The target is an N-acetylmuramoyl-L-alanine amidase from Verrucomicrobiota.

Target sequence: MIKFKIYKNCRLFSLLLSLIILNGPQGEANAVPFTKVVLDAGHGGHDLGGTFGLTFEKHLALDVVRRVDVYLRSQGISTKLTRSNDSFISLPRRARIANAESGAIFVSIHFNHARSRKAAGIETFYHSRNKQSLKLAHMIQSAALYKTRAGNRGVKKGNFLVLSKNNRPAVLLECAFLSNSSDRYRALDPEYRQRIAEAVAMGIIKFRQSK

Starting minibinder: MSKETIEIDYPKSRDGKPIILKIIAEIEGNEAKVTFIYEKGKKENIIPLEDFRKAYDLMKAEA

The two are predicted to dock like this:
Amino acid sequence: MIKFKIYKNCRLFSLLLSLIILNGPQGEANAVPFTKVVLDAGHGGHDLGGTFGLTFEKHLALDVVRRVDVYLRSQGISTKLTRSNDSFISLPRRARIANAESGAIFVSIHFNHARSRKAAGIETFYHSRNKQSLKLAHMIQSAALYKTRAGNRGVKKGNFLVLSKNNRPAVLLECAFLSNSSDRYRALDPEYRQRIAEAVAMGIIKFRQSK
Amino acid sequence: MSKETIEIDYPKSRDGKPIILKIIAEIEGNEAKVTFIYEKGKKENIIPLEDFRKAYDLMKAEA
């Protein structure tokens, strides 16, 4: 016997039709085609990533990826996660997952760490293996600065295995430095993680629309 | 003002770092005393309750 209970405290979000749905008019001519976004939450399982007290990078990374996934799917954009829970995925496998998806782009989410506790801000890494990765990195970096007003560490080349073995347009975003106290408070703030996730989604949408 | 104890079990690590077996948080007032239990020893920290709650909520969301 199946029993349904309706709880009265659901707030209905009634918005004016000021938000344009992704299935609106045809996109701009010469948009960069992709059919799917592979989202990669760094670390996982036994690999904690960067740590500070109870703050583990693996949890922060997955939370951001889940927020990006929800946002992109609400916009009609197909996604695939390299992990959707607290599991370990090897670096070569993360790249292989993206390479197996025809027409995919790849976005990896990390939180930074440095010996200097002064290092702070947002940076986006790319690799020259795919010529579209630099543009994707700029779109995400610019959107992240706009949404968060965090420090700009720029777009940089990086030899991370998930990028150098990846044939897709591929980037790795460092959202904040866990080694810096101010950035760590940002990383622990769910509003900051939401702004990062919206920025990633915005950068991806702009990338699709660009030439 | 009651004490609250939370235990979190972790799997063994294979990366050569100390394996966290258990995390114990003892909440009192606006602070959490957090004990990390390893195979060979333990480490204690006192952190603000707000910081503990934020970290714990992330862990629960992944459970």

Every structure and every binding outcome here comes from computation, not measurement.

Q: Is predicted binding better after the binder mutation L58T, or not?

A: Not; it's worse. This helix position takes a smaller, polar side chain, but neither design docks reliably, so contacts can't explain the drop. The starting design remains the baseline.

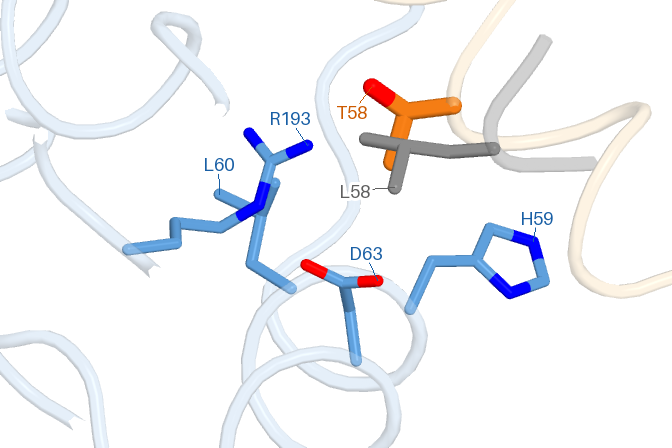
L58T near target H59, L60, D63 and R193, with the old side chain gray, the new one orange and target residues blue. Dashes in these pictures mark polar contacts in a single prediction; a bond that most other predictions lack is treated as absent in the text.

Q: True or false: R14V+L58E changes predicted binding very little.

A: False; it deteriorates. A strand loses a positive charge and the helix gains a negative one. Placement is still uncertain, and neither mutation can be blamed alone.

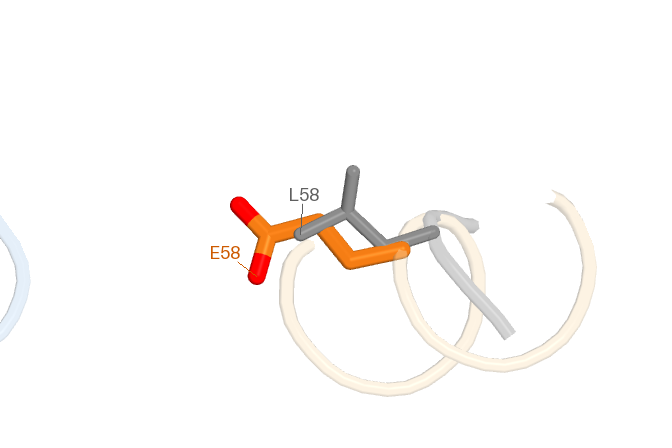
L58E, with the old binder laid onto the new pose and no target residue close enough to draw.

Q: Y10R: good idea or bad idea for binding?

A: Neither, really; predicted binding holds steady. Trading this loop's aromatic ring for a positive charge leaves the docking unresolved, and Y10 stays.

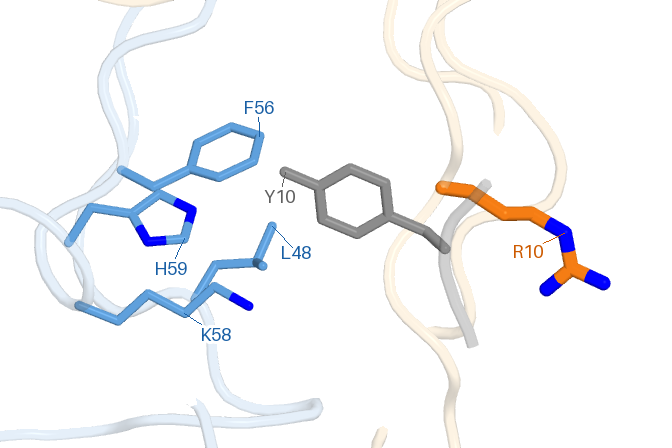
Y10R near target L48, F56, K58 and H59.

Q: Is predicted binding better after Y10M?

A: Not better; about unchanged. A flexible, nonpolar side chain settles the binder no more than arginine does, so the baseline stands.

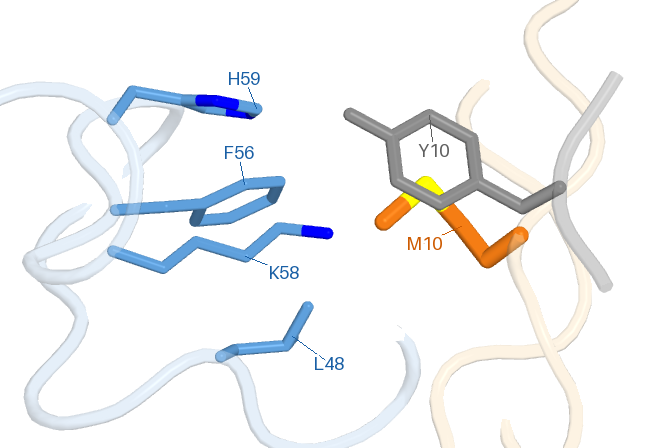
Y10M near target L48, F56, K58 and H59.

Q: True or false: F36Y+K54E makes little difference to predicted binding.

A: False; it declines. The pair adds a hydroxyl on a strand and reverses a charge on the helix, with no trustworthy pose to show which matters.

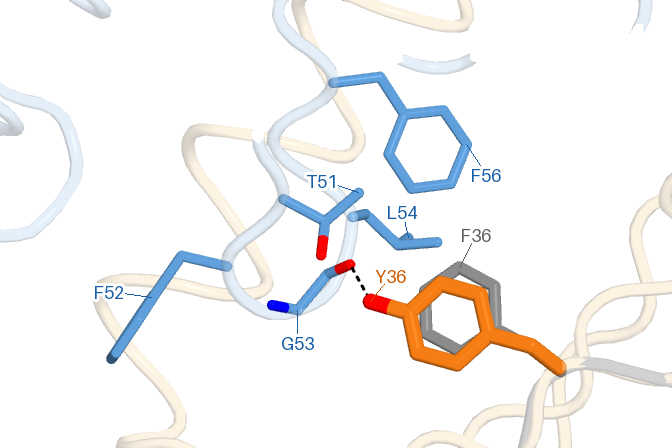
F36Y near target T51, F52, G53, L54 and F56, with the old binder laid onto the new pose.

Q: Is M59F a good idea or a bad one?

A: Good idea; predicted affinity rises. The binder now docks convincingly, with its helix residue F59 against target L54, F56 and H59. A rigid ring probably fits this largely nonpolar patch better than flexible methionine. M59F enters the baseline.

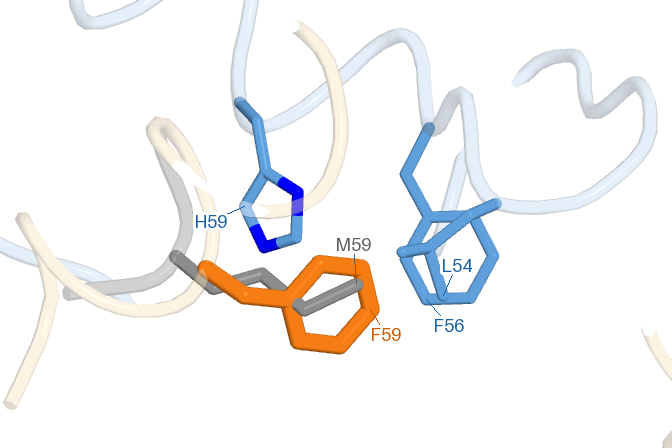
M59F beside target L54, F56 and H59.

Q: Does L58R improve predicted binding, or not?

A: Not; it's far worse. Binder L58 rests against target H59, L60 and D63, and with arginine the pose becomes unreliable. Despite the nearby acid, the site seems to prefer a compact hydrophobic group.

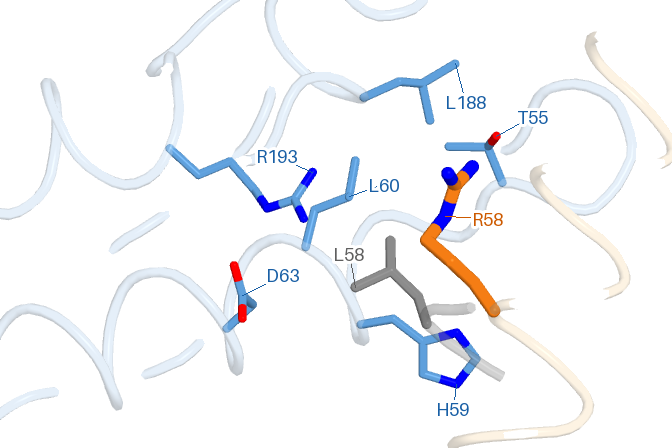
L58R near target T55, H59, L60, D63, L188 and R193.

Q: True or false: A55I leaves predicted binding much as it is.

A: False; it weakens. The binder's helix touches target L54 through A55, and isoleucine makes the docking uncertain. There may be too little room for a branched side chain.

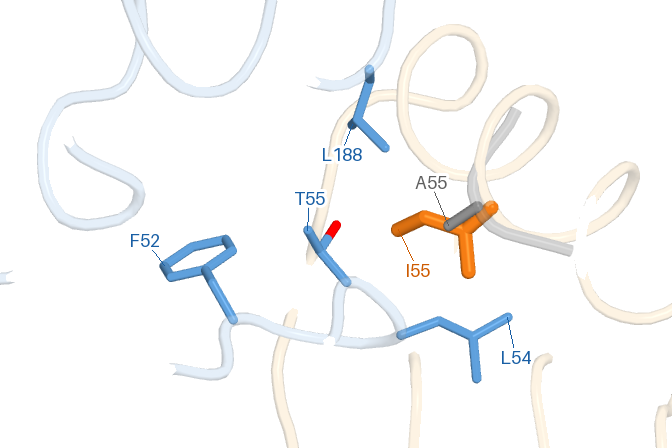
A55I near target F52, L54, T55 and L188, with the variant laid onto the earlier pose.

Q: How about L58M: good idea or bad?

A: Bad idea; predicted binding drops. Even nonpolar methionine fails to preserve the pose in which leucine meets target H59, L60 and D63. With threonine and arginine also faring poorly, leucine's particular shape appears to matter.

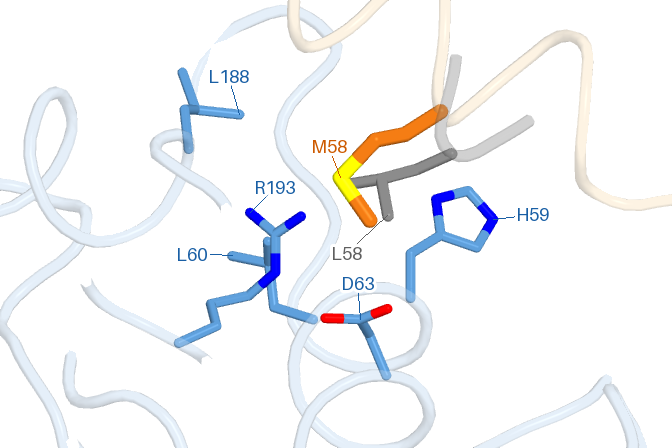
L58M near target H59, L60, D63, L188 and R193.

Q: Is binding expected to be better after I19V?

A: No, worse. On a binder strand, I19 leans on target H46, and valine leaves the placement in doubt. The shorter side chain may not reach the ring as well.

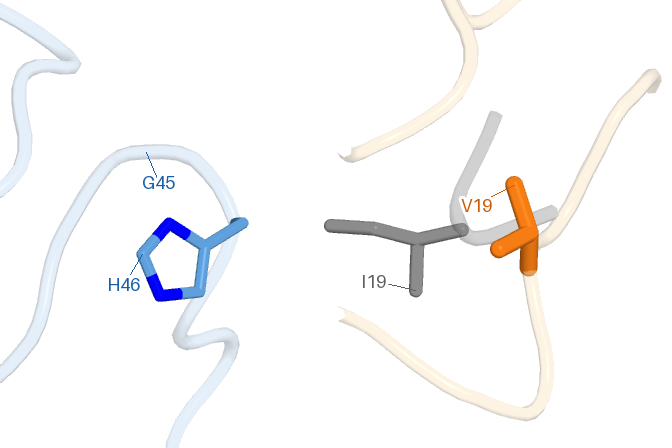
I19V near target G45 and H46.

Q: True or false: T5I changes predicted binding very little.

A: False; it improves. Neither residue at this first-strand position keeps in touch with the target, so contacts don't explain the gain. T5I is carried forward.

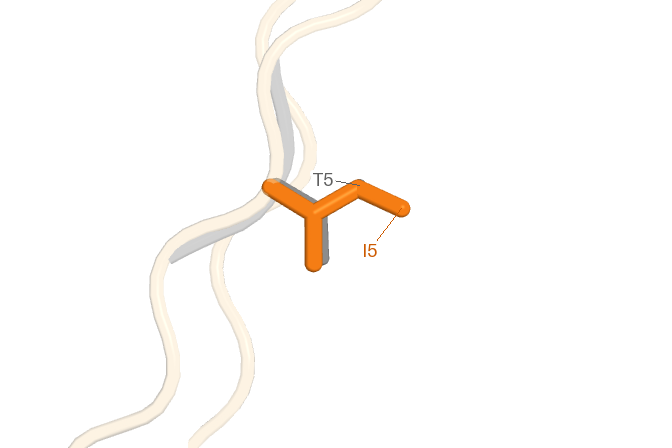
T5I, with no target residue close enough to draw.

Q: R14Q+F59V: good idea or bad idea?

A: Neither; predicted binding stays about level. Binder Q14 gives up arginine's contact with target H46, while V59 keeps target L54 and F56 but misses H59. The pose shifts, parting binder K12 from target D86 and binder I19 from target L48. New contacts may compensate: binder S13, K43 and I47 meet target H46, T51 and G53, respectively. The baseline is unchanged.

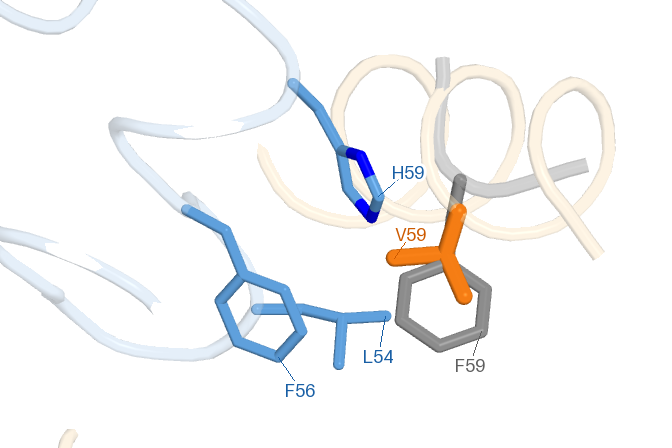
F59V beside target L54, F56 and H59.

Q: Is predicted binding better after Y56L+E62Y, or not?

A: Better, yes, and by a lot. On the helix, L56 touches target L54 just as tyrosine does. Binder Y62 trades glutamate's salt bridge to target R66 for a broad fit against target H59, L62, D63 and R66, plus a hydrogen bond to D63. That wider coverage plausibly helps, though neither mutation is tested alone. Both join the baseline.

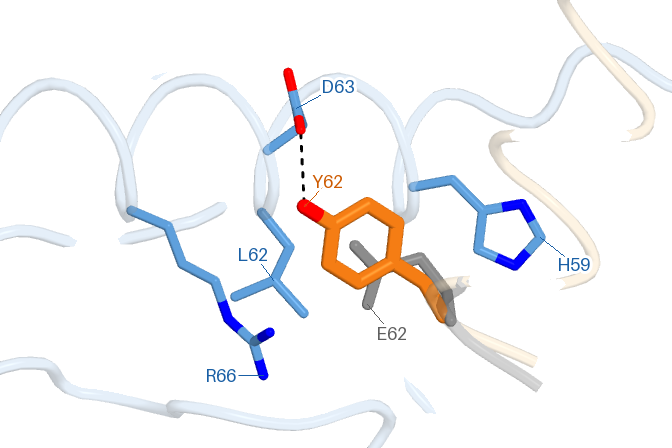
E62Y beside target H59, L62, D63 and R66.

Q: True or false: R14N has little effect on predicted binding.

A: False; it deteriorates sharply. Short asparagine loses arginine's contact with target H46, and the pose moves. Binder I8 leaves target L54, and binder K12 loses its salt bridge and backbone hydrogen bond to target D86. R14 may steady this edge, although R14Q+F59V tolerates similar losses while gaining contacts elsewhere.

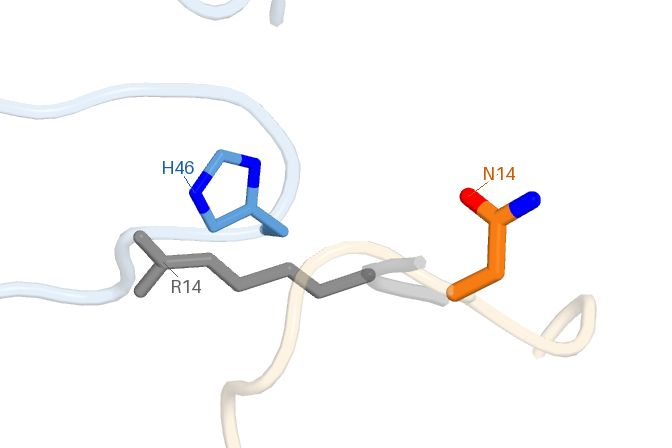
R14N near target H46.

Q: Is R14A+D51F a good or a bad idea for binding?

A: Bad idea; predicted binding drops steeply. On the helix, F51 adds target Y185 to aspartate's contact with L188. However, binder A14 and I19 both lose target H46, and binder K12 lets go of target D86. A new hydrogen bond from binder D15 to target H46 doesn't make up for it. The resemblance to R14N suggests losing arginine contributes, but F51 can't be judged separately.

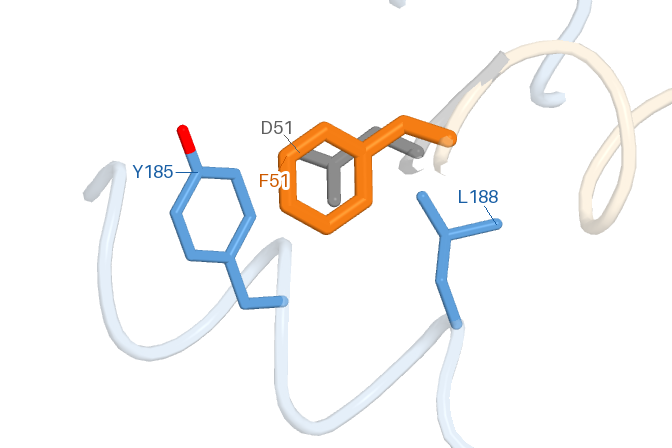
D51F beside target Y185 and L188.

Q: Does predicted binding get better with F36I+D51E?

A: Better, yes. Binder I36 keeps target F56 but loses G53. Binder E51, longer than aspartate, retains target L188 and reaches R184 to form a salt bridge, a plausible contributor. Elsewhere, binder I20 meets target L48 and F56, and binder K43 hydrogen-bonds to the backbone of target T51. The pair is kept and shares the credit.

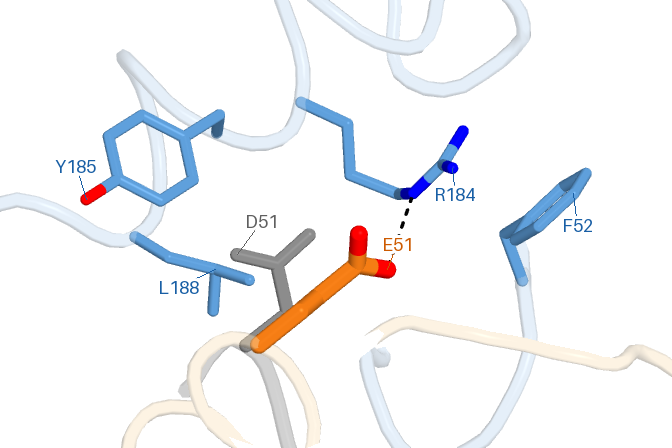
D51E beside target F52, R184, Y185 and L188.

Q: True or false: P11I+I47V hardly changes predicted binding.

A: False; it improves. Binder loop position 11 has no lasting target contact either way, and strand residue V47 touches target F52 as isoleucine does. Binder K12 and I20 gain target H46, but K12 nears the like-charged target K58 and loses its backbone hydrogen bond to target D86. Binder I8 and Y10 also leave target L54 and L48, respectively. These mixed changes offer no clear explanation. Both mutations enter the baseline.

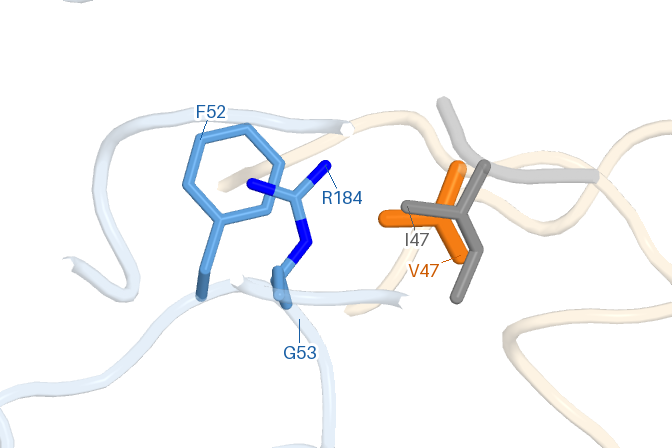
I47V beside target F52, G53 and R184.

Q: I19K+N45M: good idea or bad idea?

A: Bad idea; predicted binding falls a long way. Binder K19 still touches target H46 but brings a charge to a formerly nonpolar position. Binder M45 stays against target F52 and G53, yet its side chain cannot replace asparagine's hydrogen bond to the G53 backbone. Either strand mutation could be responsible, and binder L58 regaining target D63 doesn't offset them. The baseline stands.

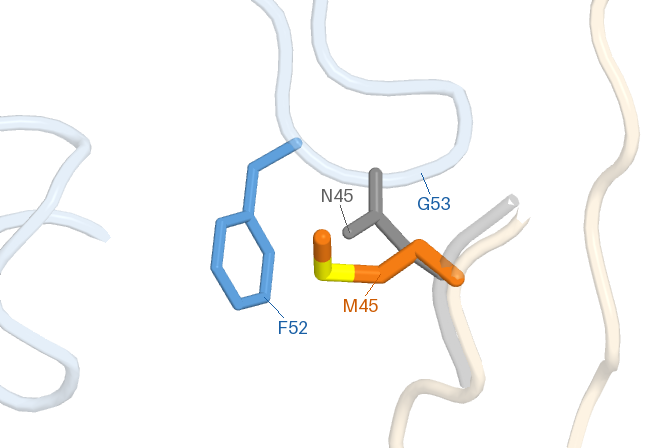
N45M beside target F52 and G53, with the old binder laid onto the new pose.

The best design carries T5I+P11I+F36I+I47V+D51E+Y56L+M59F+E62Y. It has a confidently modelled interface and is predicted to bind far better than the start.

Final sequence: MSKEIIEIDYIKSRDGKPIILKIIAEIEGNEAKVTIIYEKGKKENIVPLEEFRKALDLFKAYA

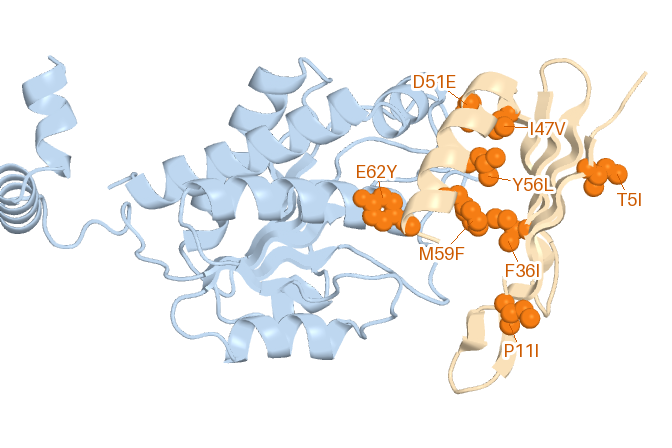
The whole final complex, with the target pale blue, the binder pale orange and side chains that differ from the start as orange spheres.

The predictions favor a hydrophobic core over the target loop bearing F52, L54 and F56, supplied by binder I23, V34, I36, V47, F52, A55, L56 and F59. At binder position 59, phenylalanine beats methionine, while valine is tolerated in one paired change. Binder position 55 seems to need a small side chain, and position 58 favors leucine against target H59 and L60.

Around that core, the favored design places a tyrosine at binder position 62 along target H59, L62, D63 and R66, and a glutamate at 51 beside target R184, though each arrives with a second mutation. Binder N45 and K43 hydrogen-bond to the target backbone at G53 and T51. At the other edge, binder R14 and I19 lie against target H46, while binder K12 pairs with target D86.

The predictions argue against replacing binder L58, enlarging A55, shortening I19 or swapping R14 for a short side chain. They also disfavor combining a charge at binder position 19 with the loss of the hydrogen-bonding amide at 45.